User: How does a nanobody hold on to a surface where greasy side chains sit right beside acidic ones? Burying the first kind is rewarding, while burying the second without a polar partner is costly. The target is a gamma-glutamyl AIG2-like cyclotransferase from Leeuwenhoekiella, possibly just one domain of it.

Target sequence: MAFLFTYGSLQNIKIQKELFGRKLEGKKDILKKYRLGTIKIPENHPQAKTYFIAIYTGDKYDQIAGSVYELQDFELALADEYEGSSYERKIITLASNTKANIYCEIQKNNID

Starting nanobody: QVQLQESGGGLVQAGGSLTLSCAVSGLTKELSLLGWFRQAPGKEREFVAAIFGSDGETYYTDSVKGRFTISRDNAKNTVFLQMNSLKPEDTAVYYCAALLILRKSSSSRRDATWYWGQGTQVTVSS

Advisor: All structures and binding effects here are computed, not measured. Numbering runs sequentially along each chain.

In the starting model, the binder's Leu33, Phe37, Phe47, Phe52, Tyr59 and Leu99 gather around the target's helical Phe74, Ala77 and Leu78, and its Ser54 hydrogen-bonds to the target's Glu81. CDR3 also reaches another helix, at Glu18 and Leu19.

User: Is R110V, in CDR3, harmful or helpful to the complex?

Advisor: Neither; it is predicted to be roughly neutral. Arg110 only grazes the target's Tyr51 and Tyr82, while valine rests against Tyr82. That small nonpolar contact brings no clear gain, so the starting design stays.

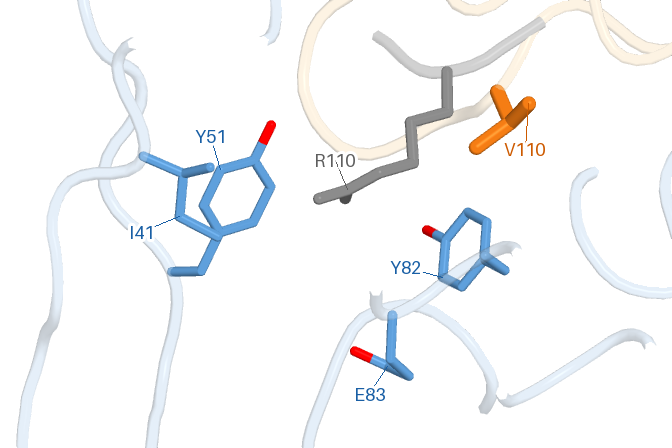
R110V near the target's Ile41, Tyr51, Tyr82 and Glu83, with the old side chain gray, the new one orange and target residues blue. In every panel, a dashed line is a polar contact in that particular model; some don't hold up in repeat predictions, and the text doesn't count them.

User: Should S32Y+S108G count as a downgrade from the starting design?

Advisor: Yes, a predicted downgrade. In CDR1, Ser32 brushes the target's Glu81, but tyrosine finds no steady partner. In CDR3, Gly108 merely skims the target's Tyr51. The binder shifts, and its Trp114 gains packing on Phe20 and Gly21 while its Phe52 and Ser54 lose Glu81. That loss may be the cost, though this candidate cannot separate the two changes.

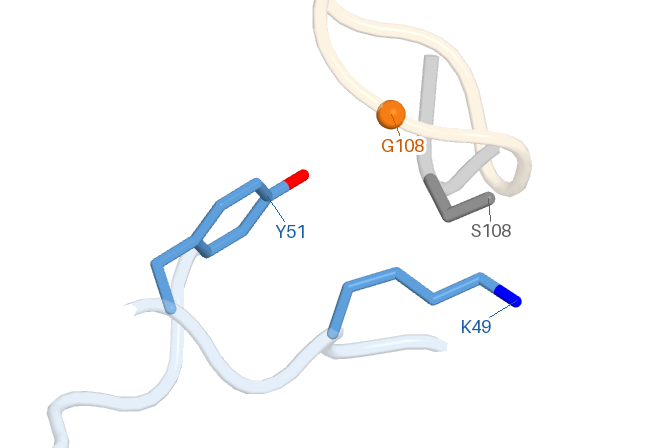
S108G beside the target's Lys49 and Tyr51.

User: Is the S54T candidate a stronger binder?

Advisor: No, it is predicted to bind about as well. Threonine keeps this CDR2 position's hydrogen bond to the target's Glu81 and adds some packing against it. The extra methyl group seems to matter little.

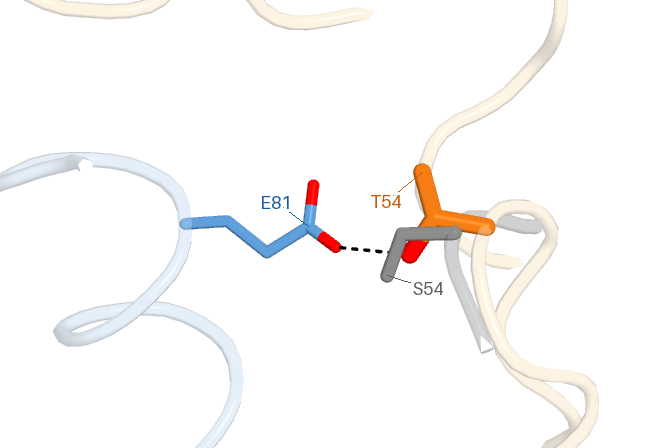
S54T beside the target's Glu81.

User: Suppose L33D is introduced. What happens to binding?

Advisor: It is expected to weaken. Leu33, in CDR1, packs against the target's Leu78, whereas aspartate puts a negative charge near Glu81. The binder moves, and its Trp114 loses a hydrogen bond to the Glu18 backbone. Trading nonpolar contact for repulsion is the likely cause.

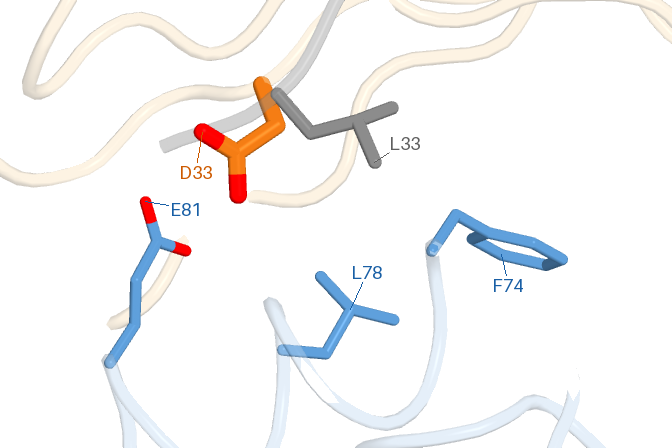
L33D among the target's Phe74, Leu78 and Glu81.

User: Does S54R+D111R harm or help?

Advisor: It is predicted to help, and both changes carry forward into the best design so far. Arg54 gives up serine's hydrogen bond and only brushes the target's Glu81. In CDR3, Asp111 has no steady contact, and Arg111 just reaches the target's Glu18. Such faint contacts don't explain the gain, and neither change can take the credit alone.

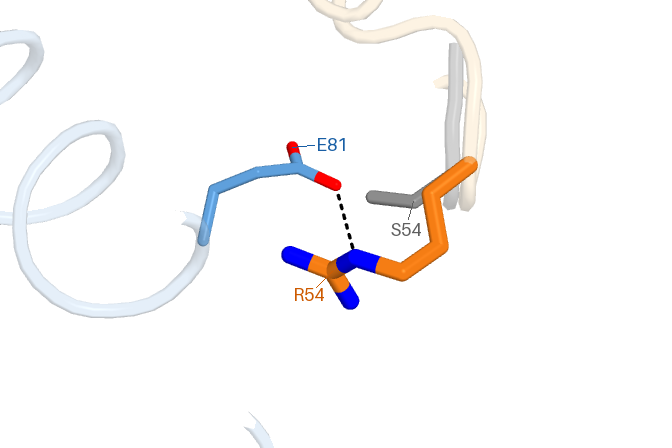
S54R beside the target's Glu81.

User: Is S105N a step down from that design?

Advisor: No, the prediction is essentially a lateral move. Serine and asparagine at this CDR3 position both graze the target's His45, so one small polar group apparently serves like another. Ser105 stays.

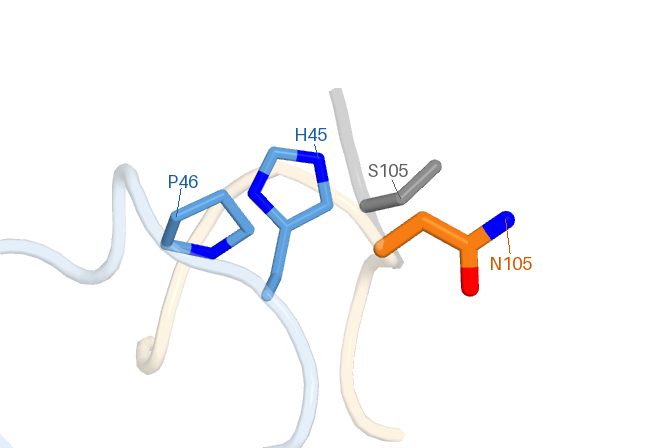
S105N near the target's His45 and Pro46.

User: Does R103E make a stronger binder?

Advisor: No, modelled binding is about the same. Arg103, in CDR3, lies against the target's Glu43 and hydrogen-bonds to the Glu81 backbone. Glutamate does neither, but the binder's Ser105 gains a backbone hydrogen bond to Lys49, which may compensate. Arg103 stays.

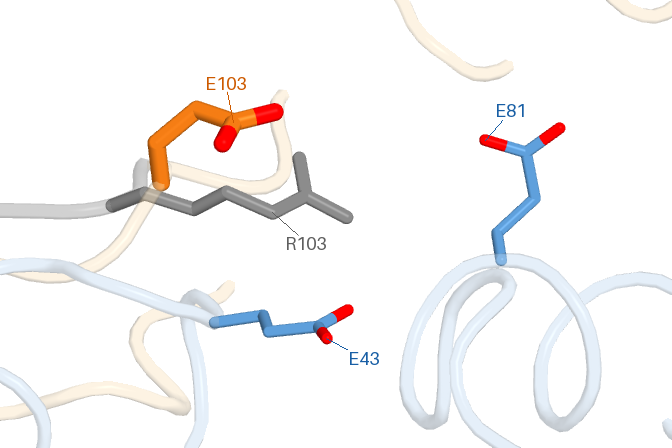
R103E with the target's Glu43 and Glu81.

User: What would S107L do to binding?

Advisor: Probably very little. Neither serine nor leucine at this CDR3 position holds a steady contact, so the added nonpolar surface has no target partner. The binder's Arg111 gains a salt bridge to Glu18 but also approaches the like-charged Lys14.

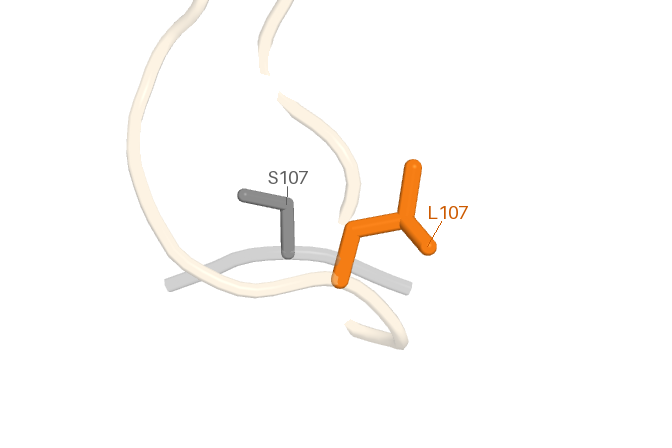
S107L, with no target residue close enough to be drawn.

User: Is R109L harmful or helpful?

Advisor: Neither, according to the prediction. Arg109, in CDR3, forms a salt bridge with the target's Glu18 and packs on Lys14 and Ile15, and leucine loses all of this. It also removes a positive charge from beside Lys14, so attraction and repulsion may have been nearly cancelling.

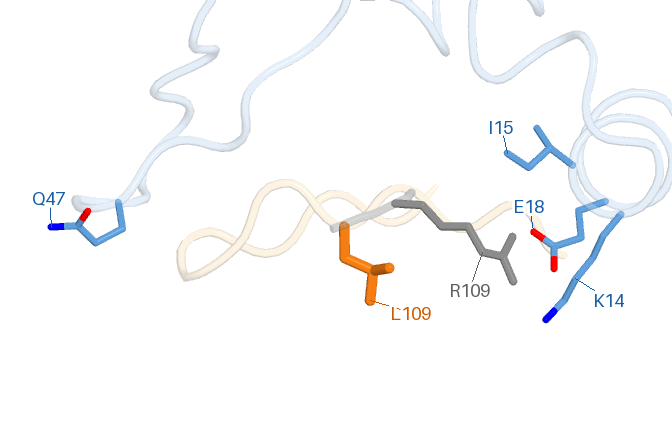
R109L near the target's Lys14, Ile15, Glu18 and Gln47.

User: Should L31I+R54S be considered a downgrade?

Advisor: No, its predicted binding is level with the best design so far. Position 31, in CDR1, has no steady target contact either way. Ser54 restores the hydrogen bond to the target's Glu81, while the binder's Arg109 slips off Ile15. This suggests Arg54 is not essential, although it stays.

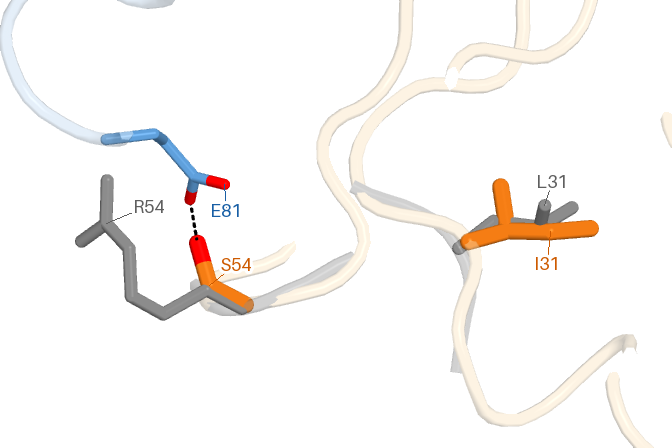
R54S and L31I, with the target's Glu81.

User: Is the R111E candidate stronger?

Advisor: No, it is expected to bind similarly. Glutamate, like arginine, only skims the target's Glu18. Since reversing the charge makes so little difference, positive charge here is unlikely to explain the earlier gain.

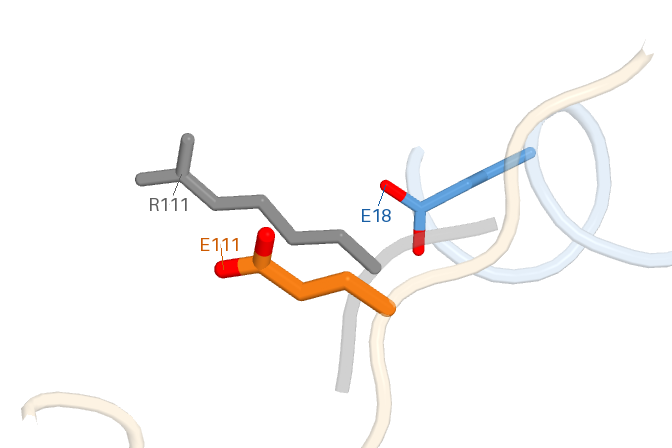
R111E near the target's Glu18.

User: Suppose S107T goes in. What follows?

Advisor: Little change in predicted binding. Threonine just reaches the target's Lys49, where serine has no steady contact. The binder's Arg109 leaves Ile15 but also escapes the charge of Lys14. Ser107 stays.

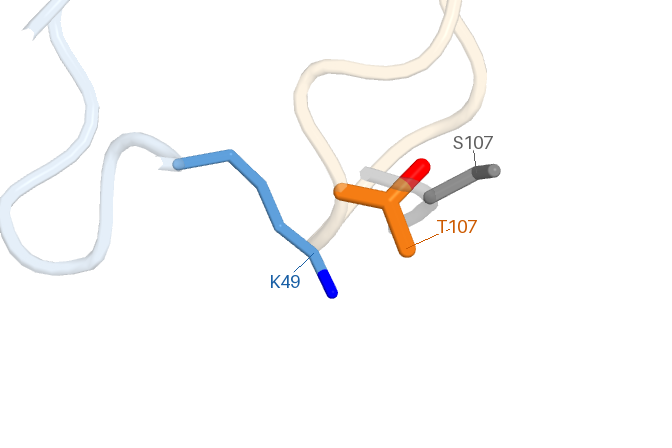
S107T near the target's Lys49.

User: Does F52N hurt or help the complex?

Advisor: It hurts in the prediction. Phe52, in CDR2, covers the target's Ala77 and Leu78, while asparagine hardly reaches Ala77. The binder's Phe37, Tyr59 and Arg109 lose packing on Phe74, Ala77 and Ile15, respectively. Its Ser32 gains a hydrogen bond to Glu81 and its Leu33 meets Phe74, but these apparently cannot replace a broad ring on a nonpolar patch.

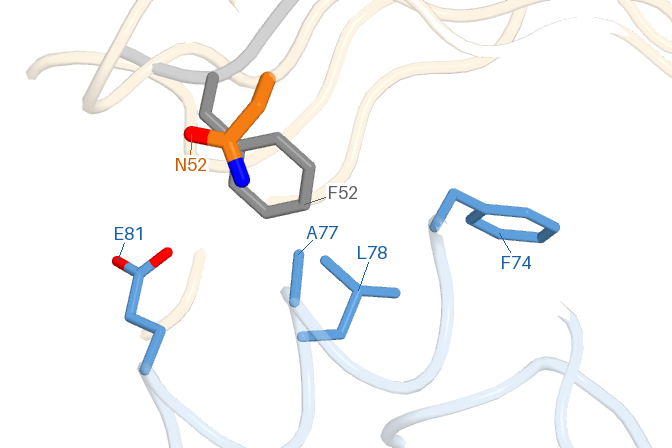
F52N facing the target's Phe74, Ala77, Leu78 and Glu81.

User: Is R111N a downgrade?

Advisor: No, a predicted upgrade, and it joins the best design so far. Where arginine grazes the target's Glu18, asparagine hydrogen-bonds to it through both side chain and backbone, and packs on Ile15 and Tyr82. The binder resettles: its Ser32 bonds to Glu81 and its Lys104 engages Tyr51, while its Arg109 loses the Glu18 salt bridge and Ile15 packing. A short, neutral amide may fit where the charged aspartate, arginine and glutamate do not, though the new pose could matter as much.

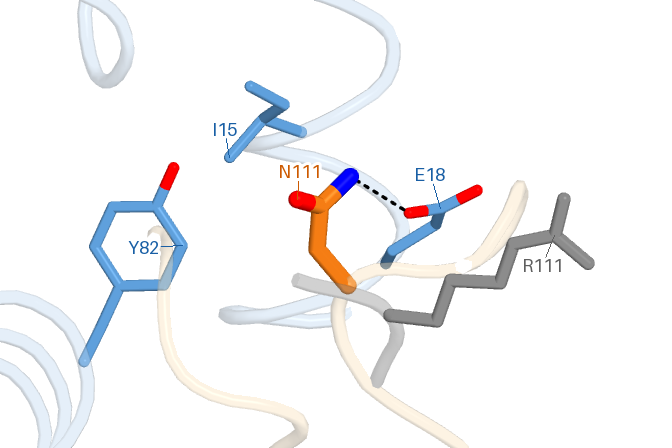
R111N among the target's Ile15, Glu18 and Tyr82.

User: Does I101H bind more strongly?

Advisor: Yes, in the prediction, so it carries forward too. Ile101, in CDR3, packs on the target's Leu19, Leu78, Glu81 and Tyr82, whereas histidine keeps only Glu81. Elsewhere, the binder's Leu33 gains Phe74, its Phe52 gains Glu81 and its Leu102 gains Glu18, while its Asn111 loses the Glu18 hydrogen bonds and Tyr82 packing. A polar ring may suit the acidic neighbor and let nearby residues settle, but the contacts alone don't clearly explain the gain.

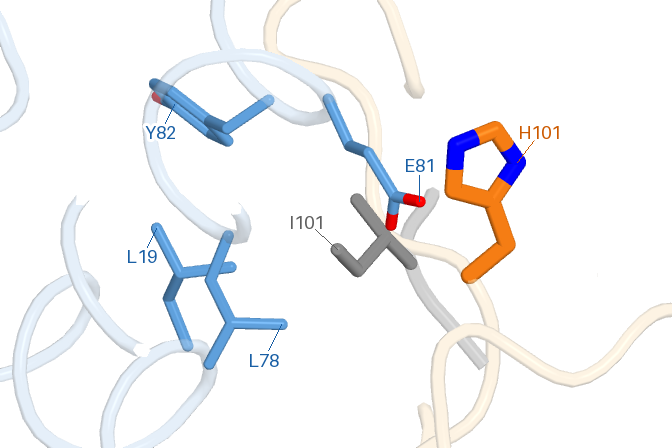
I101H among the target's Leu19, Leu78, Glu81 and Tyr82.

User: What if S108G is introduced on its own?

Advisor: Binding would probably change little. Neither residue has a steady target contact, and Ser108 stays. This points to Tyr32 as the trouble in the earlier pair, although the surrounding design now differs.

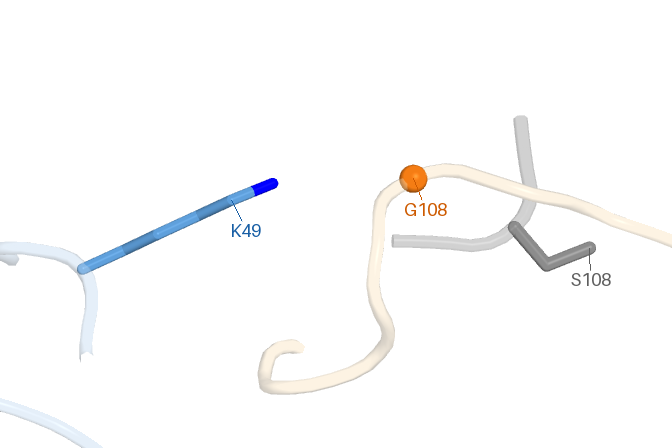
S108G near the target's Lys49.

User: Is S105P+S107T harmful or helpful?

Advisor: Harmful, with a large predicted loss. Ser105 packs on the target's Ile41, while proline instead makes a backbone hydrogen bond to Tyr51. Position 107 moves from grazing Lys49 to packing on Gln47. Meanwhile, the binder's His101 loses Glu81, its Leu102 loses Glu18, and its Lys104 loses the backbone bond to Tyr51. Proline's rigid ring plausibly distorts CDR3, since S107T alone is neutral in an earlier design, but proline is not tested alone.

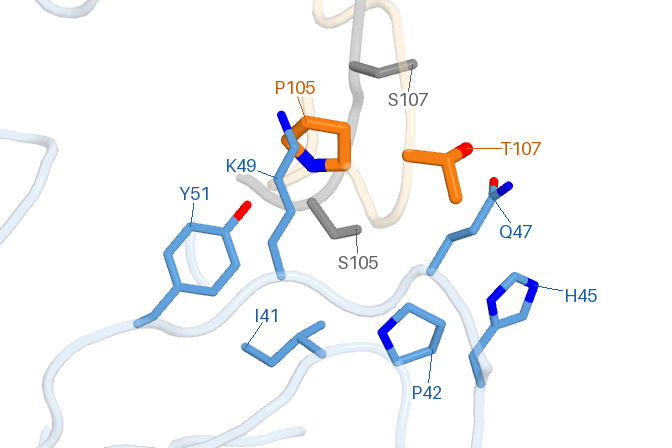
S105P and S107T near the target's Ile41, Pro42, His45, Gln47, Lys49 and Tyr51.

User: Should L99M+R109N count as a downgrade?

Advisor: No, it is a predicted lateral move. Methionine keeps Leu99's CDR3 contact with the target's Leu78 and adds Leu19, consistent with either nonpolar chain fitting. Arg109 now only brushes the target's Lys14 and Glu18, so asparagine, with no steady contact, gives up little. Neither change is kept.

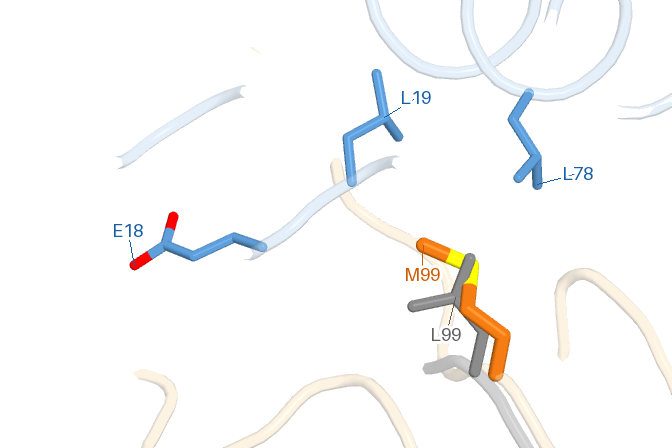
L99M with the target's Glu18, Leu19 and Leu78.

User: Which design comes out best overall, and what does this target want?

Advisor: The best carries S54R+I101H+D111N. Its predicted binding is far better than the start's, and its interface is modelled with confidence.

Final sequence: QVQLQESGGGLVQAGGSLTLSCAVSGLTKELSLLGWFRQAPGKEREFVAAIFGRDGETYYTDSVKGRFTISRDNAKNTVFLQMNSLKPEDTAVYYCAALLHLRKSSSSRRNATWYWGQGTQVTVSS

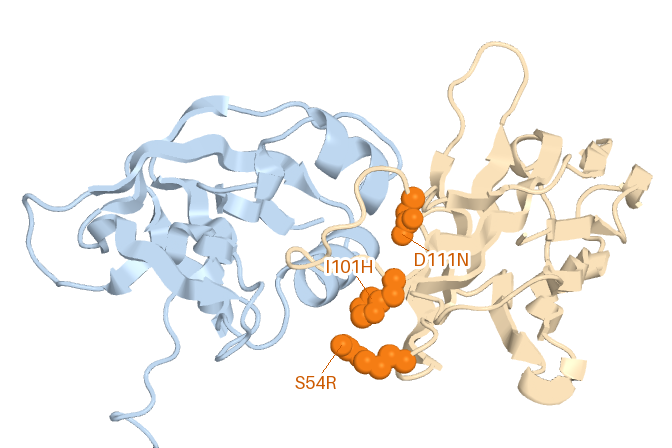
The whole final complex, with the target pale blue, the binder pale orange and side chains that differ from the start as orange spheres.

The predictions favor nonpolar and aromatic cover for the target's Phe74, Ala77 and Leu78, supplied by the binder's Leu33, Phe47, Phe52, Tyr59 and Leu99. Beside that patch, they favor small or polar partners for Glu81: the binder's Ser32 offers a hydrogen bond and its His101 a ring.

CDR3 carries the rest. Its Leu102 packs on the target's Glu18, Leu19 and Tyr82, and its Thr113 and Trp114 hydrogen-bond to the backbone around Glu18. Its Lys104 lies among Tyr51, Tyr82 and Tyr87 and forms a salt bridge with Glu83, while its Ser105 rests on Ile41. Most of these residues are never varied, so their roles rest on the modelled structure. Neutral asparagine is favored at binder position 111, even though its hydrogen bonds do not persist, and positions 54, 103 and 107 to 110 look tolerant in the designs tried.

The predictions argue against an acid at binder position 33, a small polar replacement for Phe52 and, less certainly because they come in pairs of changes, a bulky ring at 32 or proline at 105.